Designing a Minibinder Against the Protein Component of Ribonuclease P

The target is the protein component of ribonuclease P from Actinomycetota, part of the enzyme that trims the leading end of precursor tRNAs. The sequence shown may be one domain of it.

Target sequence: MTRSCTVVALSSKKSFRRLTETGDRARSRSLSLVYRLDDSLDTINVAYSVGKKVGKAVIRNKVKRRLRSLVREHSNQMPNGDYLVMVSPKVVDRRFTELRDEMRAILPLGAGRGYGDGELDV

The site combines a greasy patch with a basic rim. Phe16, Leu19, Val34, Ala47, Leu84 and Met86 offer nonpolar surface, while Lys13, Arg17, Arg25, Arg27, Lys52, Lys53, Lys64 and Lys90 supply positive charge.

The binder is a 70-residue minibinder: two helices joined by a loop.

Starting sequence: NEELEELYDEKEEIALRAKEILREAGYEVDYDWDGDEPIDPGTESAFWAYIIATGIRNVIEDALEEEEEQ

A model of the two together, with the target as the first chain:
């Protein structure tokens, strides 16, 4: 049971409230991420937010597909928990490889709770 | 569903309050503000409240649309 974690759509009211109140936060040039790690969960629960200012439905769906692809690409390194991935309109001007670099920089890859804040002293 | 509608309303109220706080502090926050502007500590919390609440509303809207299509 150490294979890639299953990625599931985040839809729980309680999970969204916990993200708002206690979520860890990270931003890149075109992405914003809020997440709450929870090793009692069996899945990676992800929601993707692409606002209407990004473009028409075709463009927004393309952006969502790119985000889903990137999350799946890193899913075996992502701790279980809830994740909300948000984009700014600048995302439409990013190449896929640039977006990959941004995602990799903000995801808590290989991090545990309290680990990703870079605390070196106790 | 009814739980998602309730959550939507809750996040809409939060986003409106956060936007007002930011505007009073001199920040013009429209939907999709990317946040590259300097945010003082007194308003950083409002900024995150705004973008998170707005982000959740977008997710709920998409989820409700997908249910209707299926």
């Amino acid at each position: 049971m150490t294979r890639s974690c299953t990625v599931v759509a985040l839809s729980s009211k309680k999970s969204f409230r916990r993200l708002t109140e206690t979520g860890d936060r990270a931003r890149s040039r075109s992405l914003s991420l809020v997440y709450r790690l929870d090793d009692s969960l069996d899945t990676i629960n992800v929601a993707y937010s692409v606002g209407k200012k990004v473009g028409k439905a075709v463009i927004r769906n393309k952006v969502k597909r790119r985000l889903r692809s990137l999350v799946r690409e890193h899913s075996n390194q992502m701790p279980n928990g809830d994740y909300l991935v948000m984009v700014s309109p600048k995302v439409v001007d990013r190449r896929f490889t640039e977006l990959r670099d941004e995602m990799r920089a903000i995801l808590p890859l290989g991090a545990g709770r309290g680990y990703g804040d870079g605390e070196l002293d106790v | 569903n009814e739980e998602l509608e309730e959550l939507y309303d809750e996040k809409e109220e939060i986003a409106l309050r956060a936007k007002e706080i930011l505007r009073e502090a001199g920040y013009e926050v429209d939907y999709d503000w990317d946040g590259d502007e300097p945010i003082d500590p007194g308003t950083e919390s409002a900024f995150w409240a705004y973008i998170i609440a707005t982000g959740i509303r977008n997710v709920i809207e998409d989820a409700l649309e997908e249910e209707e299509e299926q």

In the starting model, the binder's helix 1 places Glu6 and Glu10 in salt bridges with the target's Lys13 and Arg17, and Leu7 against Phe16. Helix 2 supplies Phe47, Trp48, Ile52, Ile56 and Val59 for nonpolar contact, Asn58 for a hydrogen bond to Ser49, and Asp62 for a salt bridge with Lys64. Every structure and every verdict below is computed; nothing here was measured at the bench. Each variant is compared with the running best, which at first is the starting design.

1. The first variant carries K11M in helix 1 and Y31E in the loop. The pair is favored by the calculation and becomes the running best. Lys11 had a hydrogen bond to the target's Thr20; Met11 rests against that residue instead. Tyr31 had no steady partner, and Glu31 comes only marginally near Lys53. An acid facing a basic rim is sensible chemistry, but the two mutations are not separated.

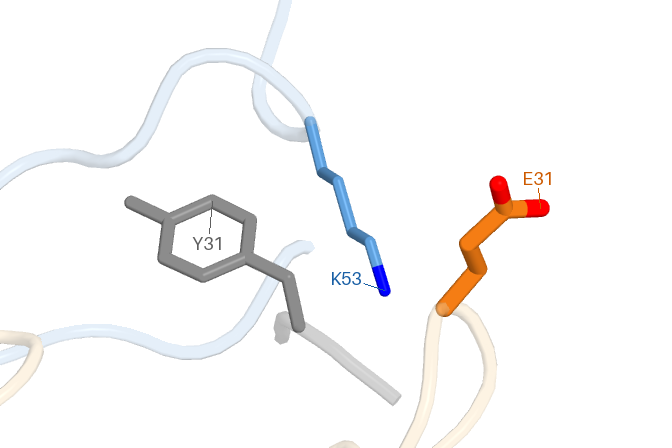
Close-up of Y31E near the target's Lys53, with the old side chain gray, the new one orange, target residues blue, and the old binder laid onto the new pose. Dashes in these pictures mark polar contacts in a single prediction; the text follows the consensus of the predictions, so the two can differ.

2. Next come M11N in helix 1 and N58Y in helix 2. Together they are predicted to be harmless, scoring level with the running best, which stays in place. Asn11 has only a faint contact with Thr20. Tyr58 gives up the hydrogen bond to Ser49 and lies against Gly51, while Asp34 gains contact with Lys90. The new contacts may offset the lost ones.

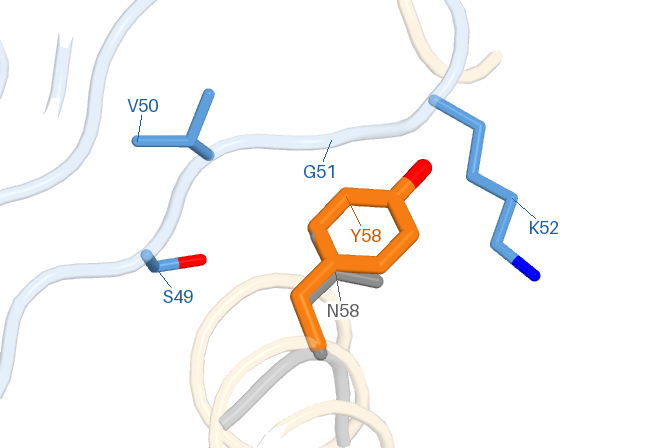
Close-up of N58Y beside the target's Ser49, Val50, Gly51 and Lys52.

3. This variant combines E13R, E31D, D34L and T54P. It scores far below the running best and is dropped. In the running best, Asp34 forms a salt bridge with Lys90 and Glu31 sits loosely by Lys53; Glu13 and Thr54 have no steady target contact. The model no longer places the binder reliably, so new contacts cannot be read. Proline is a poor fit within a helix, which makes T54P a suspect, though not a proven one.

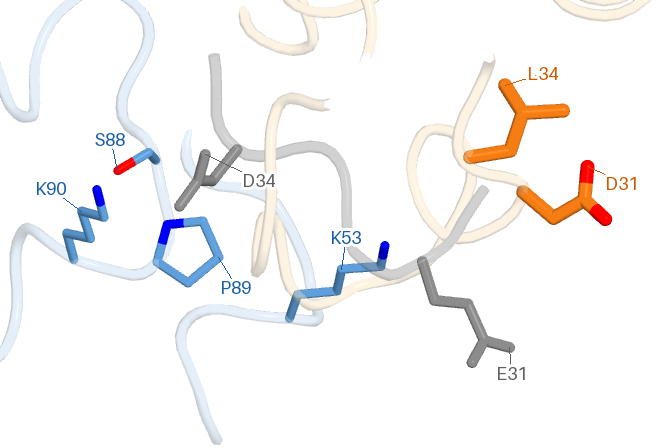
Close-up of D34L and E31D near the target's Lys53, Ser88, Pro89 and Lys90, with the variant laid onto the earlier design's pose.

4. Two neighbors in helix 1 change: E6K and L7E. The calculation disfavors the pair, and the running best stands. Glu6 had a salt bridge with Lys13, whereas Lys6 has no steady contact. Glu7 still touches Lys13 but loses Phe16, and Met11 loses Thr20. A new salt bridge between Glu61 and Lys52 does not make up the difference. Lysine facing lysine is repulsive, a likely part of the cost.

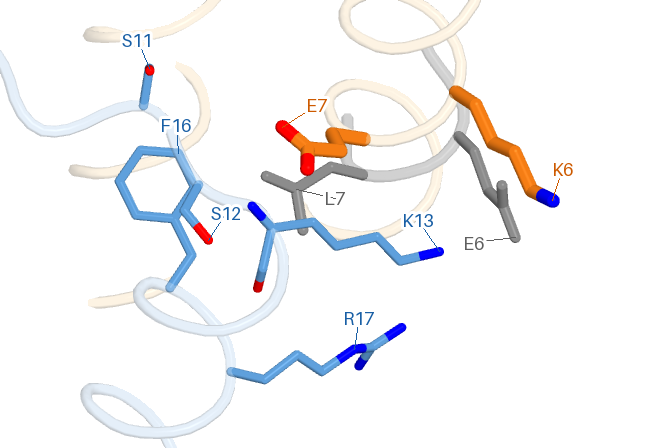
Close-up of L7E and E6K near the target's Ser11, Ser12, Lys13, Phe16 and Arg17.

5. Here E31Q in the loop joins D62S in helix 2. The variant scores below the running best and is not kept. Gln31 loses the slight contact with Lys53, and Ser62 is left with only a weak touch on Lys64, where Asp62 had a salt bridge. Both mutations remove negative charge next to a lysine, which probably explains the drop.

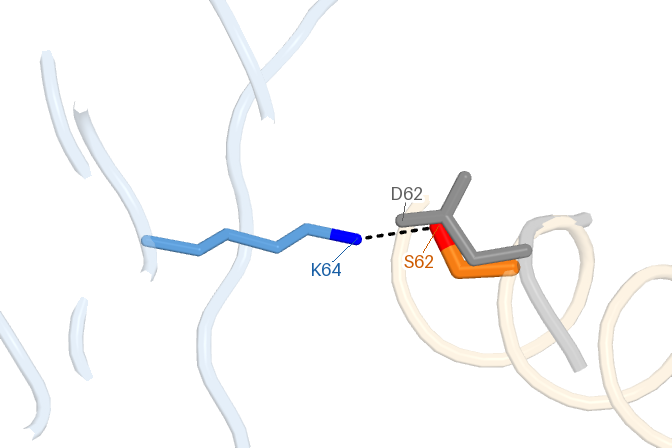
Close-up of D62S near the target's Lys64.

6. The same two positions now take E31K and D62H. This pair too is predicted to be harmful, and the running best is unchanged. Lys31 stays marginally near Lys53, and His62 only grazes Lys64. Trp33 gains contact with Val87 and Ser88, and Asp34 with Lys90, yet the result is still worse. Histidine, mostly uncharged at neutral pH, is a weak replacement for aspartate opposite lysine.

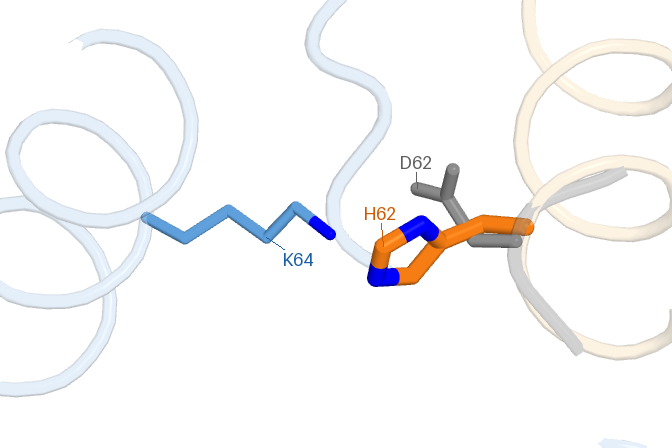
Close-up of D62H near the target's Lys64.

7. D30Y, F47H, I52V and E65A are tried together. The set scores below the running best, so none is carried forward. Phe47 lay against Arg27, and His47 has just a trace of that contact. Glu65 had a salt bridge with Lys52, which alanine cannot form. Tyr30 loses a faint contact with Lys53, and Trp48 loses Ser32. Val52 keeps both of isoleucine's partners, Thr20 and Val34. The lost charge pair may matter most, but the set cannot settle it.

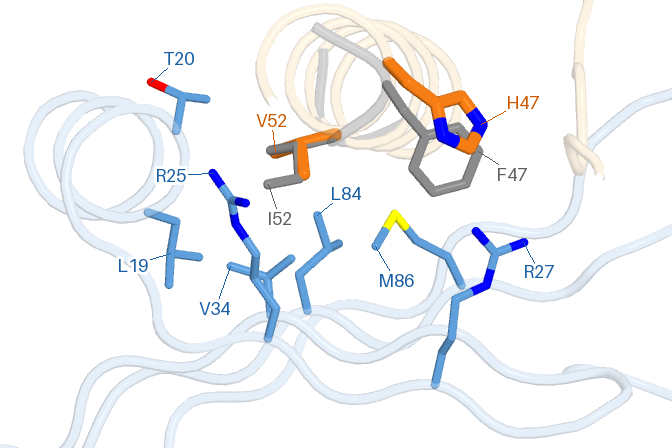
Close-up of I52V and F47H near the target's Leu19, Thr20, Arg25, Arg27, Val34, Leu84 and Met86.

8. M11Q, E31K, D32Y and G55Y form the next set. It falls far below the running best and is discarded. Before the change, Met11 met Thr20, Glu31 and Asp32 lay loosely near Lys53, and the backbone of Gly55 made a hydrogen bond to Ser49. No trustworthy placement of the variant emerges. Tyrosine is vastly larger than glycine, so crowding at position 55 is a reasonable suspicion.

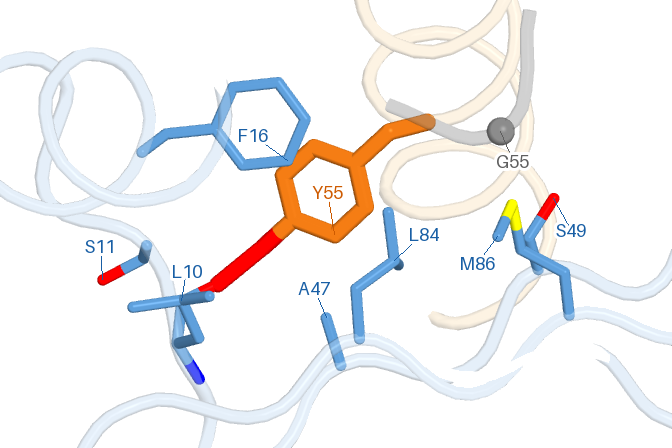
Close-up of G55Y near the target's Leu10, Ser11, Phe16, Ala47, Ser49, Leu84 and Met86.

9. M11Q returns, now with I56E in helix 2. The calculation strongly disfavors the pair, and the running best remains. Gln11 loses Thr20. Glu56 still touches Phe16 and gains a hydrogen bond to Thr20, but the whole pose shifts: Glu6 loses Lys13, Leu7 loses Phe16, and the Gly35 backbone loses Arg27. Putting a charge where isoleucine met an aromatic ring is the likelier cause.

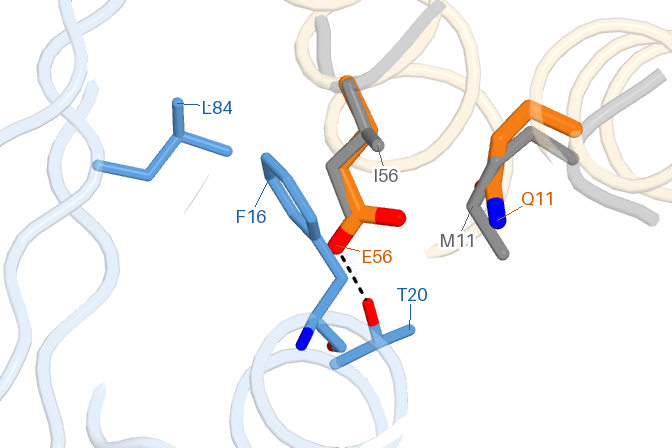
Close-up of I56E and M11Q near the target's Phe16, Thr20 and Leu84.

10. D32I, D34Y, G35Y and G55S are introduced together. The outcome is about even with the running best, which is retained. Tyr34 swaps a salt bridge with Lys90 for contact with Ser88 and Lys90. Ile32 loses its slight touch on Lys53, and Tyr35 keeps only a trace of Arg27. Ser55 hydrogen-bonds to Ser49 and reaches Met86. Trp33 gains Val87 and Ser88, Ile52 gains Met86, and Met11 loses Thr20. Gains and losses seem to balance; serine's small size may help it fit at position 55.

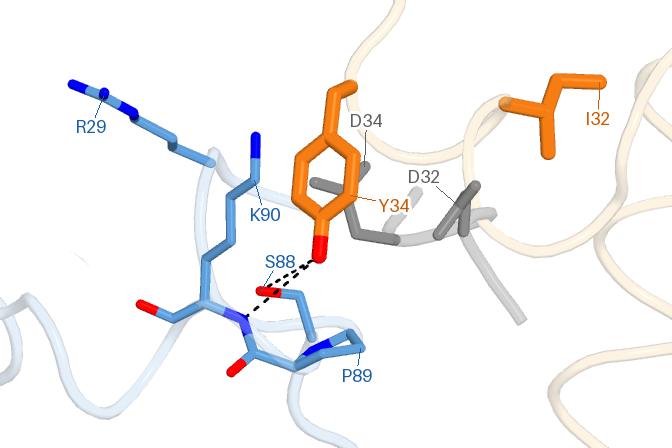
Close-up of D34Y and D32I near the target's Arg29, Ser88, Pro89 and Lys90, with the old binder laid onto the new pose.

11. Two conservative mutations follow, D32E and I52L. Even so, the variant is predicted to be harmful, and the running best holds. Glu32 makes fuller contact with Lys53 and Pro89, Leu52 keeps Thr20 and Val34, and Trp48 gains Val34. The contacts do not explain the loss.

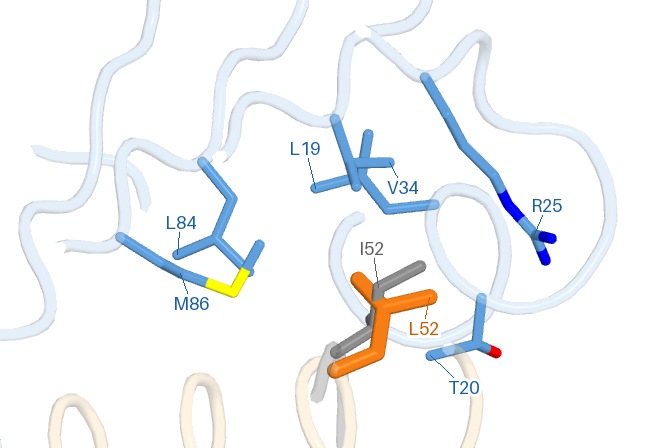
Close-up of I52L near the target's Leu19, Thr20, Arg25, Val34, Leu84 and Met86.

12. This variant brings I14R in helix 1 with S45D, I51L and A63M in helix 2. The calculation favors the set, which becomes the new running best. Asp45 gains a salt bridge with Arg25, Leu51 rests on Met86, and Met63 reaches Ser11. Arg14 only brushes Thr20 and Glu21. The Asp34 backbone also gains a hydrogen bond to Arg27. The new opposite-charge pair at Arg25 is a plausible contributor, but the credit belongs to the set.

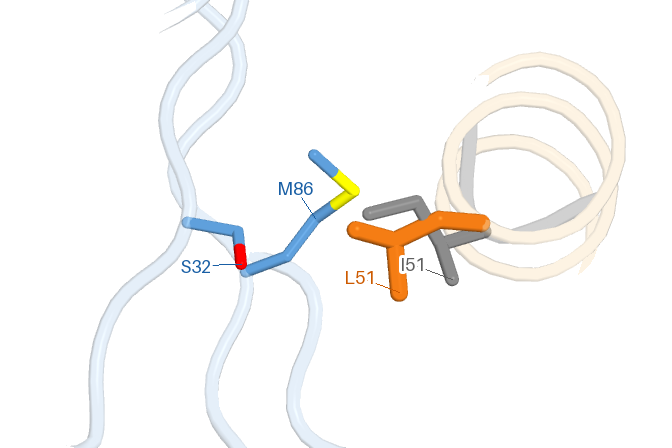
Close-up of I51L near the target's Ser32 and Met86.

13. Against that new standard come D32Y, L51N, I52V and M63S. The set is disfavored, and the running best stays. Asp32 had a salt bridge with Lys53; Tyr32 instead hydrogen-bonds to Ser32 and touches Val87 and Ser88. Asn51 barely meets Met86, and Ser63 loses Ser11. Val52 retains its partners and Trp48 gains Val34, but the Asp34 backbone loses Arg27. Polar asparagine suits Met86 less well than leucine, one likely factor among several.

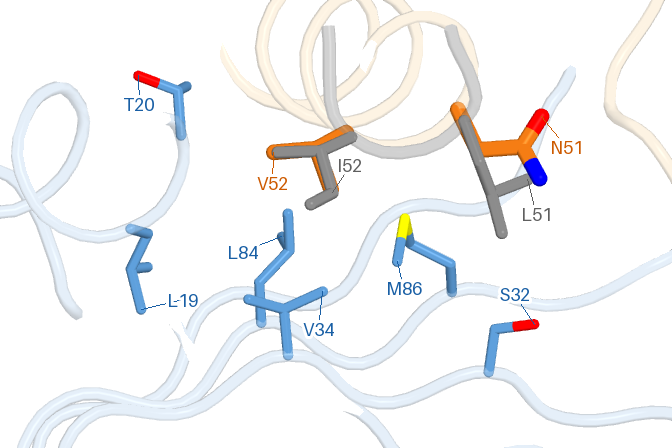
Close-up of I52V and L51N near the target's Leu19, Thr20, Ser32, Val34, Leu84 and Met86.

14. D34S is paired with N58Y, seen earlier. The pair is predicted to be harmless, no better and no worse, and the running best is kept. Ser34 loses both the backbone hydrogen bond to Arg27 and the salt bridge with Lys90, leaving a slight touch on Ser88. Tyr58 again trades Ser49 for Gly51. Arg14 gains a salt bridge with Glu21, which may compensate.

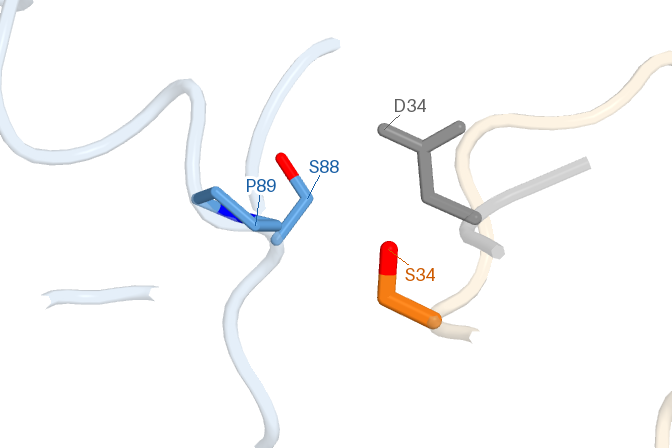
Close-up of D34S near the target's Ser88 and Pro89, with the old binder laid onto the new pose.

15. The mutations here are R14K, D32R, G55P and E65R. The variant scores far below the running best and is rejected. Asp32 and Glu65 had salt bridges with Lys53 and Lys52, and the Gly55 backbone had its hydrogen bond to Ser49. The binder's placement becomes too uncertain to interpret. Two acids facing lysines have become arginines, so repulsion is a likely contributor, as is proline within a helix.

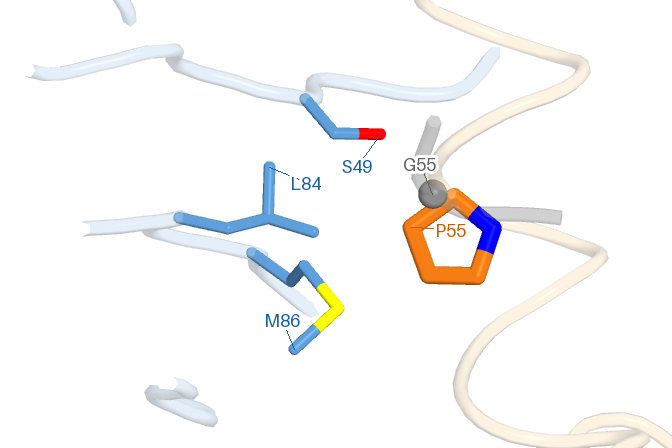
Close-up of G55P near the target's Ser49, Leu84 and Met86.

16. Last come G35Y, E44Q, L51V and G55I. The calculation puts this set far below the running best, so it is not adopted. Tyr35 gains contacts with Ser32 and Ser88 plus a backbone hydrogen bond to Arg27, and Val51 keeps Met86. Ile55 touches Ser49, Leu84 and Met86 but loses the backbone hydrogen bond to Ser49. Asp34 loses Arg27, Asp36 loses Lys90, and Arg14 ends up near the like-charged Arg17. Isoleucine's bulk at position 55 is a probable problem.

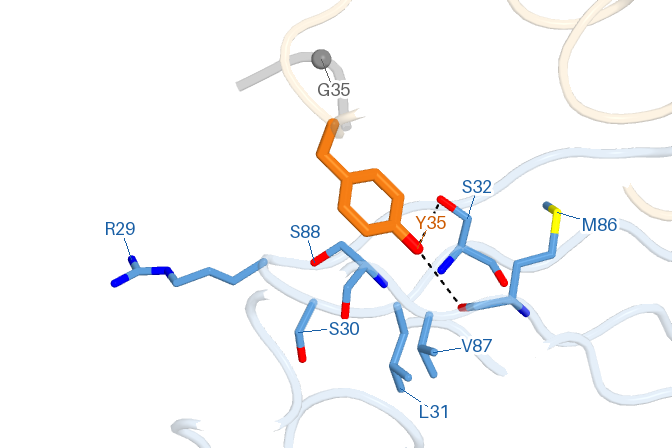
Close-up of G35Y near the target's Arg29, Ser30, Leu31, Ser32, Met86, Val87 and Ser88.

The overall best is variant 12, carrying K11M, I14R, Y31E, S45D, I51L and A63M. It is predicted to be far better than the start.

Final sequence: NEELEELYDEMEERALRAKEILREAGYEVDEDWDGDEPIDPGTEDAFWAYLIATGIRNVIEDMLEEEEEQ

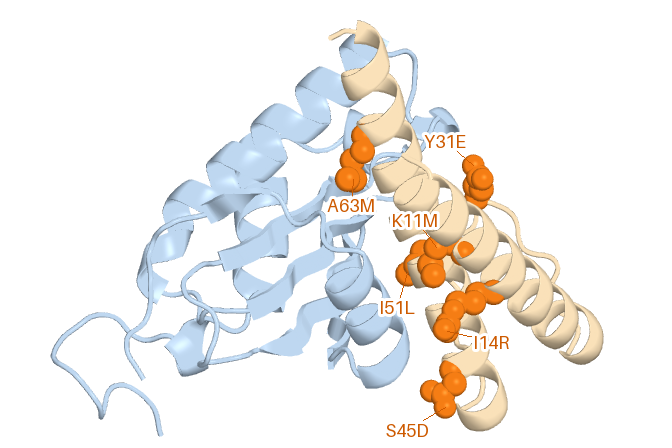
The whole final complex, with the target pale blue, the binder pale orange, and side chains that differ from the start shown as orange spheres.

What this target wants from a binder, as far as these predictions go, is acid around a nonpolar core. They favor negative side chains facing the basic rim: Glu6 and Glu10 toward Lys13 and Arg17, Asp32 and Glu65 toward Lys53 and Lys52, Asp45 toward Arg25, and Asp62 toward Lys64. Serine and histidine at 62 both sat in weaker variants. Position 34 is more forgiving, since serine and tyrosine there appeared in variants that held level.

The core favors nonpolar side chains at Leu7, Trp48, Leu51, Ile52 and Ile56. Valine and leucine at 52 kept its contacts, yet every variant containing them scored lower, for reasons not isolated. Met11 is a sound choice: asparagine was tolerated in one pair, while glutamine appeared only in poor combinations. Position 58 accepts asparagine or tyrosine.

Position 55 favors a small residue. Glycine is the safe choice and serine was tolerated, whereas tyrosine, proline and isoleucine each appeared in variants that fell far behind. The predictions therefore advise against bulk at 55, positive charge facing the lysines, and charge at 56. Because most mutations came in groups, these are leanings rather than rules.